# Mutating a nanobody against a Homburgvirus HNH homing endonuclease

The target is an HNH homing endonuclease from Homburgvirus, possibly just one domain of it, and the binder is a nanobody (VHH). Every structure here, and every gain, loss or tie, is computed rather than measured.

Target sequence: MINKKQVEGFPNYTVYSDGRIFSHNRNRFLVPTKDKYGYLTVQLSSCGETKRVKVHRIVSLAFIPNEEDKPQVNHINEIKDDNNVSNLEWVTNKENMNHGTGLQRSIDKRSKAIIGTSLSDGSILIFKSIGEAKRLGGFNPSGVSRCLHGKLKSHHNYCWKFMFDNN

Starting nanobody: EVQLAESGGGLVEPGGSLRLSCAASGRTLSGYPLGWGRQAPGKQRELVATISILGTTDYVDSVKGRFTISRDNAKNTVYLQMNSLKPEDTAVYYCNAERSSTYTGPRDSWGQGTQVTVSS

In silico complex, binder last:
């Protein structure tokens, strides 16, 4: 469920798939600091050198193959301090601009997009519509709709919300 | 991305059975709709069995009643039980995982494939 790997280039640190980074020299988890854009960062040391790195990049390099050599990492739910591997993906610069605030004029078409957050482990599912949630997920559309409209707390152990609420 | 590895292919007589397995690494399969596709020589790859995140299955008509897809999320594995095999089932079989994305819709990951040959 939660995986761990040695951080590449920093052998005294272990990264966990839920976004935590453990320092073996200090025998504790690091406490991240937000940068001016809201991304979590940590300071890593190796052989007397220190480097400040973004947590989402460390997690993605460790757990998400990047065979297309995409330059950026995106937070699927747009919450920049949610660095669980299930919330991260490698993207191009164009894809990243299209995902979030760069697609304002397409918002009407994407207003049907929904996000399910697991009550068990916080993992997320993204569907472009309730129909996709049925086709790919097997979720009953009425159960998902009741969650979206506040009539039901959860459906199949997921809390369902519309993904884009920019109004 | 998820990395997929198929196994269990081989040579089998008509009417025989095989069980294909697909193990995943990189990410857990519990959040993925999964499937099995096949590609015969000179033909396009096509999905023949699918299983949703919650376990709803679907099959193409040519394999209904003979093939069974299943998933074991604890073992991070998807299976295809193939019974009553016919020569027309001869193909390379590929495991599939689909992930939803708001950029371009669902994205597919495919394994490297395992050969199934049904001959008399």
């Amino acid at each position: 469920m939660i995986n761990k790997k040695q951080v590449e280039g920093f052998p005294n640190y272990t990264v966990y798939s839920d976004g935590r980074i453990f320092s073996h020299n200090r025998n504790r988890f690091l406490v991240p600091t937000k940068d001016k854009y809201g991304y979590l960062t940590v300071q890593l040391s190796s052989c007397g050198e220190t480097k400040r790195v973004k947590v989402h990049r460390i997690v993605s390099l460790a757990f998400i193959p990047n065979e297309e050599d995409k330059p950026q990492v995106n937070h699927i739910n747009e919450i920049k301090d949610d660095n669980n591997v299930s919330n991260l993906e490698w993207v191009t610069n164009k894809e990243n601009m299209n995902h979030g605030t760069g697609l304002q004029r397409s918002i009407d078409k994407r207003s049907k997009a929904i996000i399910g957050t697991s009550l068990s482990d916080g993992s997320i599912l993204i569907f472009k519509s309730i129909g996709e949630a049925k086709r790919l997920g097997g979720f009953n559309p009425s159960g998902v709709s009741r969650c979206l409209h506040g009539k039901l707390k959860s459906h199949h152990n997921y809390c369902w919300k519309f993904m884009f609420d920019n109004n | 991305e998820v990395q997929l590895a198929e196994s269990g292919g081989g040579l089998v007589e008509p009417g025989g059975s095989l069980r294909l397995s697909c193990a995943a690494s990189g990410r857990t399969l519990s959040g993925y709709p999964l499937g099995w596709g096949r590609q015969a020589p000179g033909k396009q790859r096509e999905l023949v069995a699918t299983i949703s995140i919650l376990g709803t299955t679907d099959y193409v008509d040519s394999v209904k009643g003979r093939f069974t897809i299943s998933r074991d999320n604890a073992k991070n594995t998807v299976y295809l039980q193939m019974n009553s095999l016919k020569p027309e089932d001869t193909a390379v079989y590929y495991c599939n995982a689909e992930r939803s994305s708001t950029y371009t819709g669902p994205r597919d990951s495919w394994g490297q494939g395992t050969q199934v040959t049904v001959s008399s």

Numbering runs sequentially along each chain, not by an antibody scheme.

The starting design sits mainly on a helix and a strand of the target. Pro33 in CDR1 and Glu98 in CDR3 rest against Leu136 of that helix. In CDR2, Ser52, Ile53 and Leu54 hydrogen-bond to the backbone at the helix end, target Leu136 and Gly137. Ile53 also touches the strand's Leu125, and Leu54 reaches loop residues Gly138, Phe139 and His156. In CDR3, Arg99 forms a salt bridge with target Glu89, while Ser100 lies against Phe127 and hydrogen-bonds to Glu132 and the Ile126 backbone.

Each round mutates the baseline, the best design so far.

## Round 1: E98K

E98K reverses the charge of a CDR3 residue that rests against target Leu136. It is predicted to be helpful and enters the baseline. Lys98 only grazes Leu136, but the nanobody repositions and its Arg27 meets target Ile64. The lysine's own contacts do not explain the gain, which may come from the new placement.

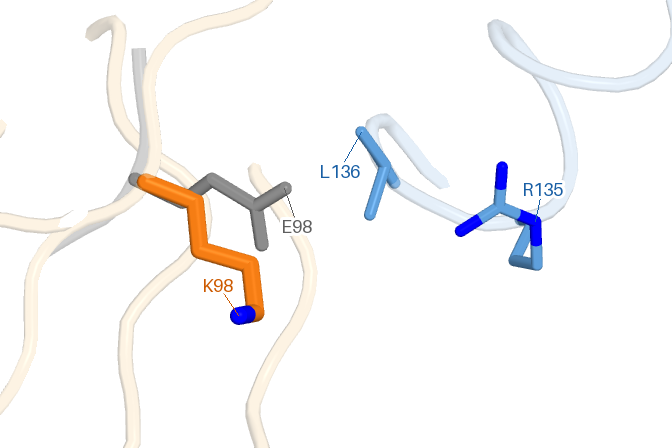
E98K beside target Arg135 and Leu136, with the old side chain in gray, the new one in orange and target residues in blue. Dashes in these pictures mark polar contacts in a single prediction; the text goes by what most predictions agree on, which may be fewer bonds.

## Round 2: L54Y

Leu54 in CDR2 shares a backbone hydrogen bond with target Gly137 and nestles against Gly138, Phe139 and His156. With tyrosine here, the design scores far below the baseline and is dropped. No reliable binding arrangement emerges, so new contacts cannot be read. The long, rigid ring may not fit where leucine does.

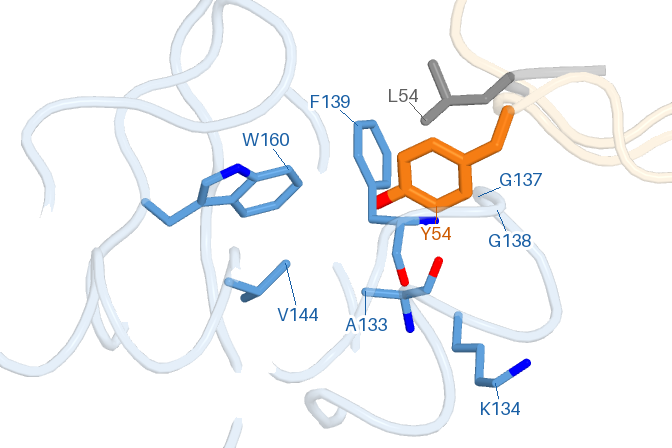
L54Y laid onto the earlier design's pose, near target Gly137, Gly138, Phe139 and Trp160.

## Round 3: S100G

In the current baseline, CDR3's Ser100 only brushes target Ile126, Phe127 and Leu136. Removing its side chain is predicted to weaken binding, so serine stays. Gly100 has no lasting contact, and the nanobody moves: its Tyr103 finds target Ala113, while Arg27 leaves Ile64, Val85 and Leu88. Glycine offers this greasy surface nothing and may loosen the loop.

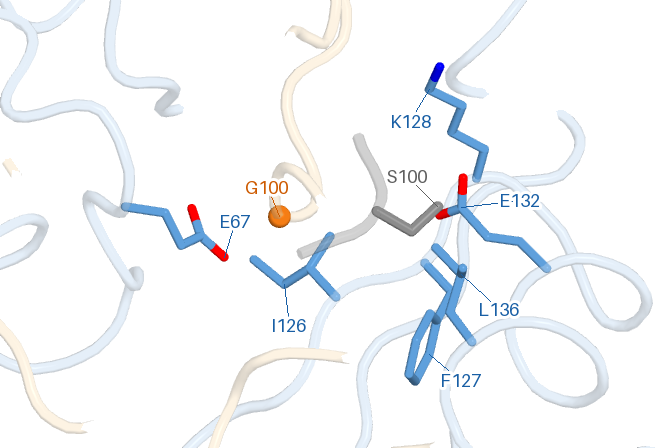
S100G with target Ile126, Phe127, Glu132 and Leu136 among the residues drawn.

## Round 4: R27L

Arg27 in CDR1 leans on target Ile64 and hydrogen-bonds to the backbone of Val85 and Leu88. Swapping it for leucine is predicted to be harmful, and the mutation is set aside. Leu27 keeps no consistent hold on the target, probably because it lacks arginine's reach and its side-chain hydrogen-bond donors.

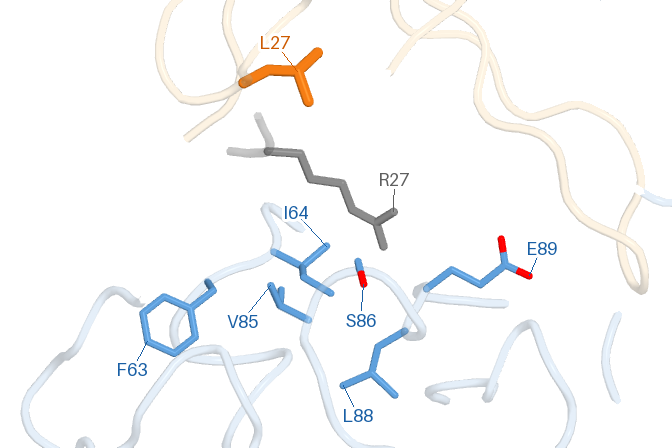
R27L near target Ile64, Val85 and Leu88.

## Round 5: S100D

Aspartate now replaces Ser100, which skims target Ile126, Phe127 and Leu136. The variant scores below the baseline and is not kept. Asp100 finds no stable partner, the binder moves, and Arg27 again loses Ile64, Val85 and Leu88. A carboxylate is plausibly ill suited to a hydrophobic patch with the target's acidic Glu132 nearby.

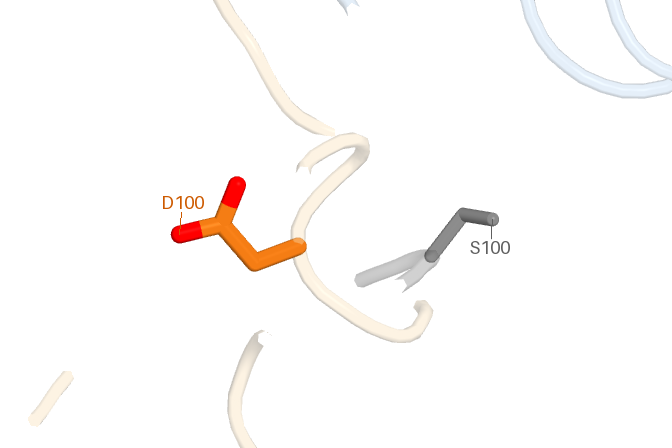
S100D with the old binder laid onto the new pose and no target residue close enough to draw.

## Round 6: S52T

Ser52 in CDR2 lies against target Gly137, and threonine adds a methyl group while keeping the hydroxyl. The mutation is predicted to strengthen binding and joins E98K in the baseline. Thr52 touches Leu136 and Gly138 as well as Gly137. Glycines leave the target's backbone exposed, and a small branched side chain seems to cover it more fully without crowding.

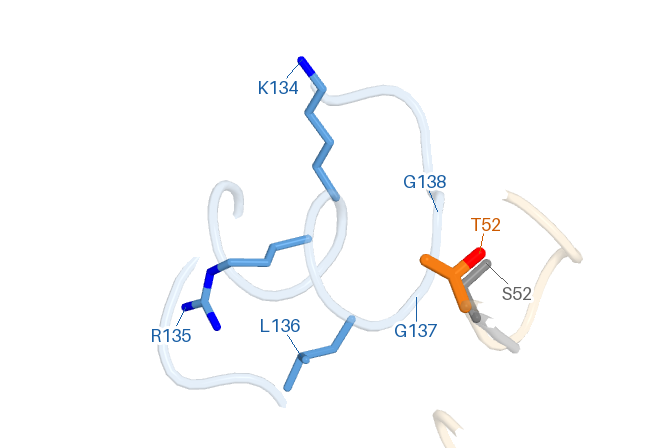
S52T against target Leu136, Gly137 and Gly138.

## Round 7: R99S

R99S removes the CDR3 arginine that pairs with target Glu89. It is predicted to be harmless but no improvement, so the baseline stands. Ser99 makes no persistent contact. As the nanobody resettles, Ser100 gains a backbone hydrogen bond with target Ile126, and Tyr103 meets Ala113 and Phe164. Meanwhile Gln3 loses its hydrogen bond to target Glu67, and Arg27 leaves Ile64 and Leu88. These gains and losses may cancel.

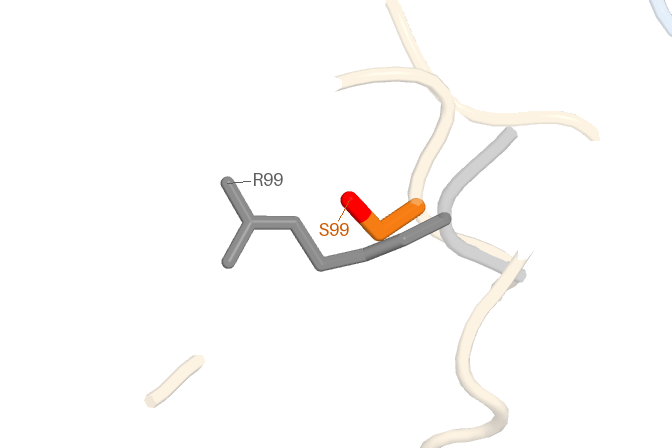
R99S with the old binder laid onto the new pose, no target residue being near enough to show.

## Round 8: L54Y

L54Y returns, now alongside Thr52, with Leu54 still bonded to the target's Gly137 backbone and tucked against Gly138, Phe139 and His156. It is predicted to weaken binding severely and is discarded. Again the model gives no trustworthy placement, which suggests that the trouble lies with tyrosine itself, whether serine or threonine sits at 52.

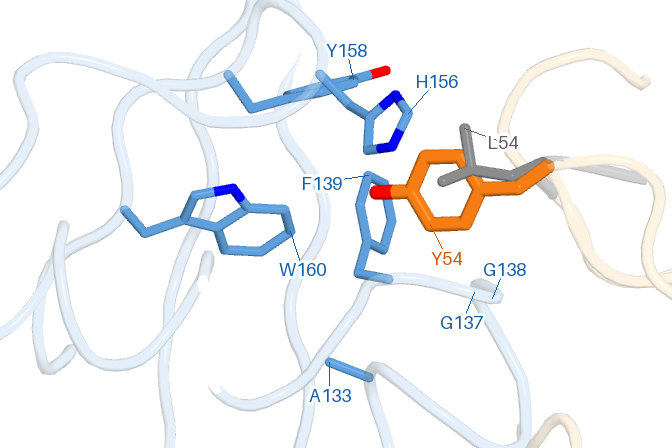
L54Y laid onto the earlier design's pose, near target Gly137, Gly138, Phe139 and His156.

## Round 9: Y103G

Tyr103 in CDR3 has no regular contact with the target in this baseline. Cutting it back to glycine is predicted to be harmful, and tyrosine is retained. In an altered pose, Gly103 brushes target Lys5, Leu61, Ala62 and Phe63, while Gln3 loses Glu67 and Arg27 loses Ile64 and Leu88. The cost is probably indirect, as glycine may make the loop too flexible.

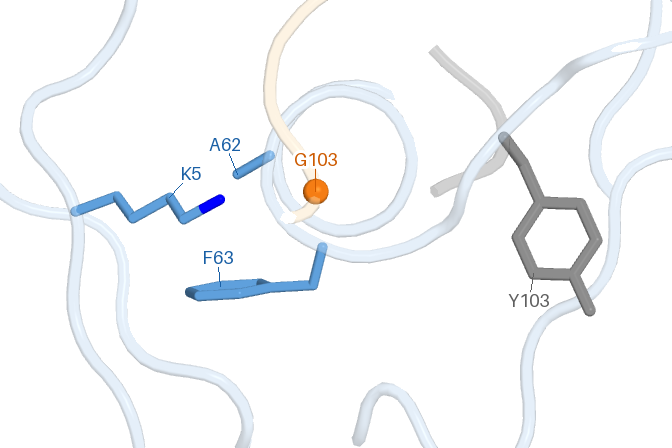
Y103G near target Lys5, Ala62 and Phe63, with the old binder laid onto the new pose.

## Round 10: S100V

Ser100 now hydrogen-bonds to the backbone of target Ile126 and touches Phe127. With valine in its place, the design scores above the baseline and replaces it. Val100 presses against Leu125 and Phe127 and forms a backbone-to-backbone hydrogen bond with Ile126. The binder reseats, bringing Ile53 to target Phe139, Tyr103 to Met163 and Pro106 to Leu136, while Gln3 gives up Glu67 and Arg27 gives up Ile64 and Leu88. Valine is hydrophobic and favors an extended backbone, so it likely suits this strand in a way that glycine and aspartate do not.

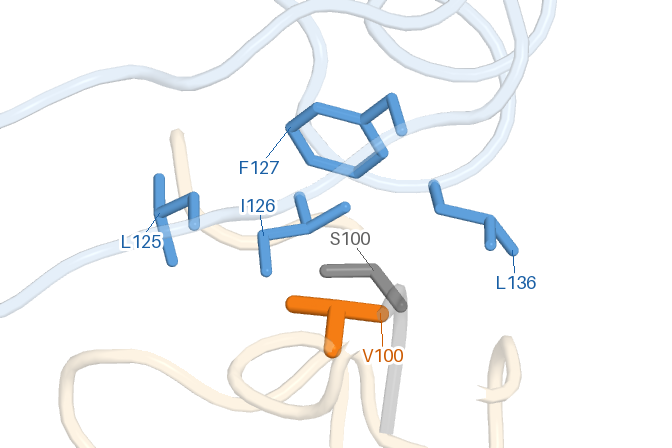
S100V beside target Leu125, Ile126, Phe127 and Leu136, with the old binder laid onto the new pose.

## Round 11: Y103L

Tyr103 now rests on target Ile76 and Met163. Leucine here scores about level with the baseline, which stays unchanged. With some repositioning, Leu103 keeps Met163 and trades Ile76 for Glu78 and Ile126. Given the earlier glycine result, the position seems to need some bulk but not necessarily a ring.

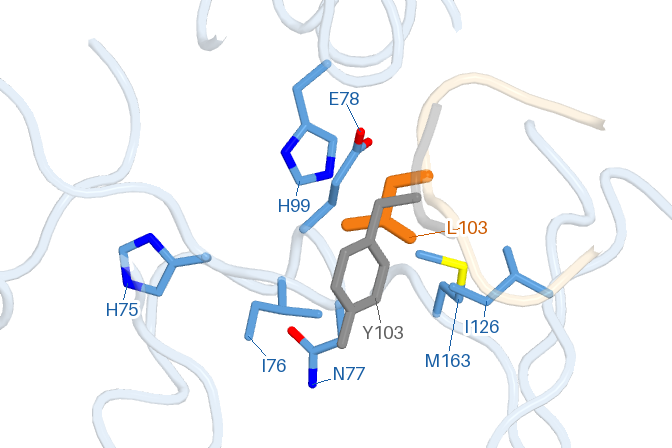
Y103L near target Ile76, Glu78, Ile126 and Met163, with the old binder laid onto the new pose.

## Round 12: R99S

R99S is tried on the Val100 baseline, where Arg99 no longer holds any target residue steadily. The predicted effect is neutral, and arginine remains. Ser99 hydrogen-bonds to target Glu67 with no evident payoff, so polar contacts from this position appear to matter little.

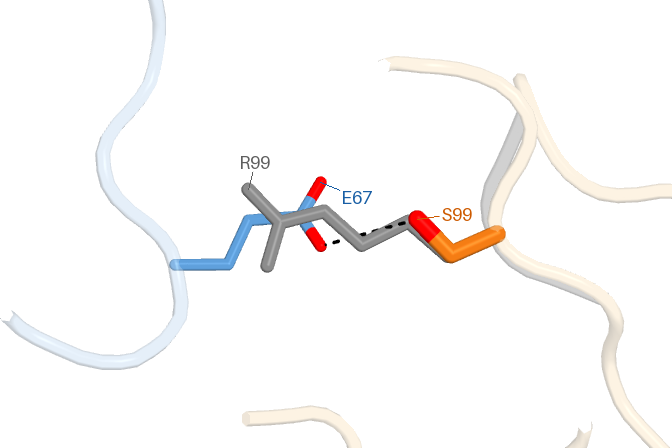
R99S near target Glu67, with the old binder laid onto the new pose.

## Round 13: P106M

Pro106 in CDR3 sits against target Leu136. Methionine in its place is predicted to weaken binding and is not adopted. Met106 still reaches Leu136, but the binder slips: Ile53 leaves target Phe139, Tyr103 leaves Met163, and Val100 loses its backbone bond to Ile126. Proline's rigid ring may be holding CDR3 in shape.

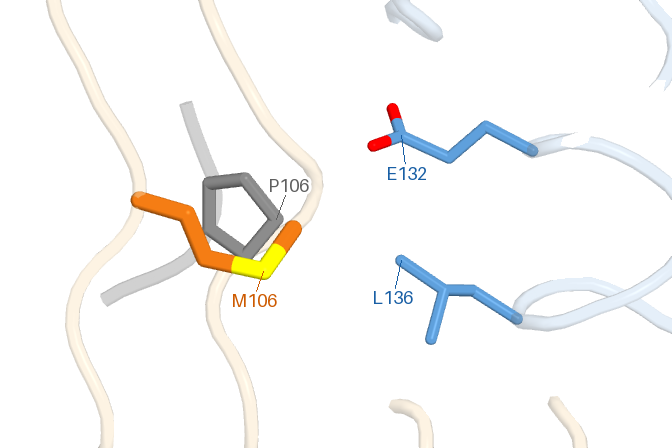
P106M near target Glu132 and Leu136, with the old binder laid onto the new pose.

## Round 14: T52I

Thr52 covers target Leu136, Gly137 and Gly138, and isoleucine is larger and lacks its hydroxyl. This variant scores far below the baseline, so threonine stays. Ile52 touches the same residues, yet the nanobody is displaced and Ile53 loses its backbone hydrogen bond to Gly137. New contacts from Leu54 to Gly137 and from Arg99 to target Glu89 do not compensate. There seems to be room for threonine but little more, and the hydroxyl may also matter.

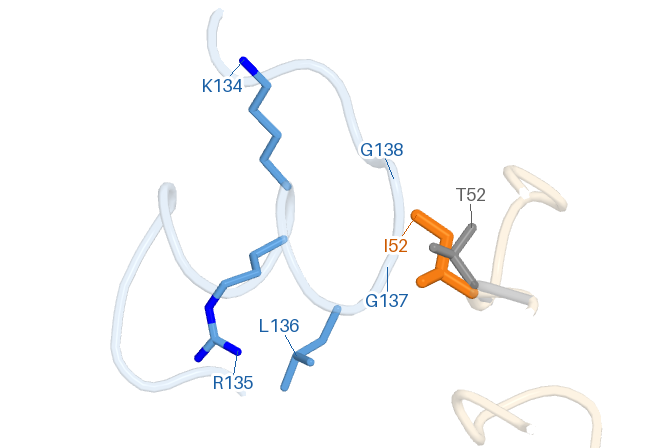
T52I against target Leu136, Gly137 and Gly138, with the old binder laid onto the new pose.

## Round 15: P33I

Pro33 in CDR1 lies against target Leu136. Changing it to isoleucine is predicted to be very harmful, and proline is kept. Ile33 still touches Leu136 and Tyr103 picks up target His99, but the rearrangement breaks the backbone bonds from Ile53 to Leu136 and from Val100 to Ile126. Pro106 also comes away from Leu136. The bulkier side chain may wedge the surfaces apart.

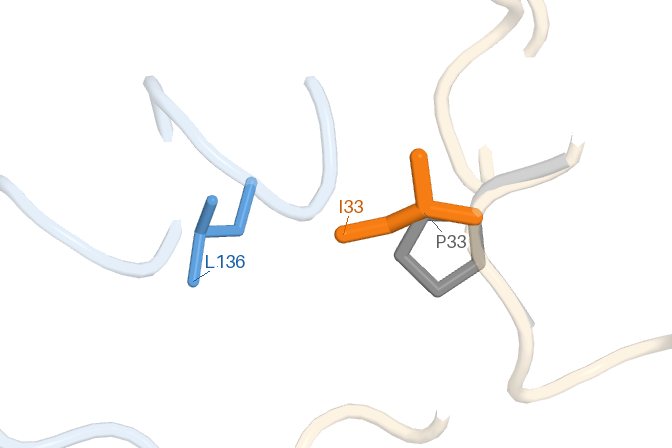
P33I beside target Leu136, with the old binder laid onto the new pose.

## The final design and what the target wants

The best design is the one from round 10, carrying E98K, S52T and S100V. It scores far above the start, and its interface is modelled with confidence.

Final nanobody: EVQLAESGGGLVEPGGSLRLSCAASGRTLSGYPLGWGRQAPGKQRELVATITILGTTDYVDSVKGRFTISRDNAKNTVYLQMNSLKPEDTAVYYCNAKRVSTYTGPRDSWGQGTQVTVSS

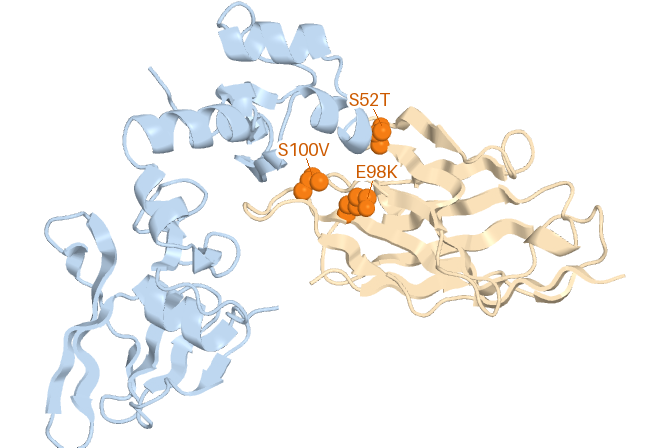
The whole final complex, with the target in pale blue, the binder in pale orange and the side chains that differ from the start as orange spheres.

The predictions favor a binder that makes backbone hydrogen bonds to the target's helix end and strand, and surrounds them with compact, mostly hydrophobic side chains. At the helix end, Ile53 and Leu54 supply those bonds to target Leu136 and Gly137 while touching Phe139, and small, branched Thr52 fits alongside. The binder's Pro33 and Pro106 both rest on Leu136 and fare best as prolines. Along the strand, position 100 wants a small hydrophobic residue such as valine, which bonds to target Ile126 between Leu125 and Phe127, while neighboring Ser101 touches Ile124.

Toward the edge, tyrosine or leucine serves at 103, near target Met163, and arginine or serine at 99. Lysine is preferred to glutamate at 98, for unclear reasons. Arginine beats leucine at 27 in an earlier pose, though it is outside the final interface.

The predictions disfavor extra bulk at 33, 52 and 54, glycine at 100 or 103, aspartate at 100 and methionine at 106. A replacement that touches the same target residues can still fare worse, apparently when it disturbs the backbone hydrogen bonds nearby.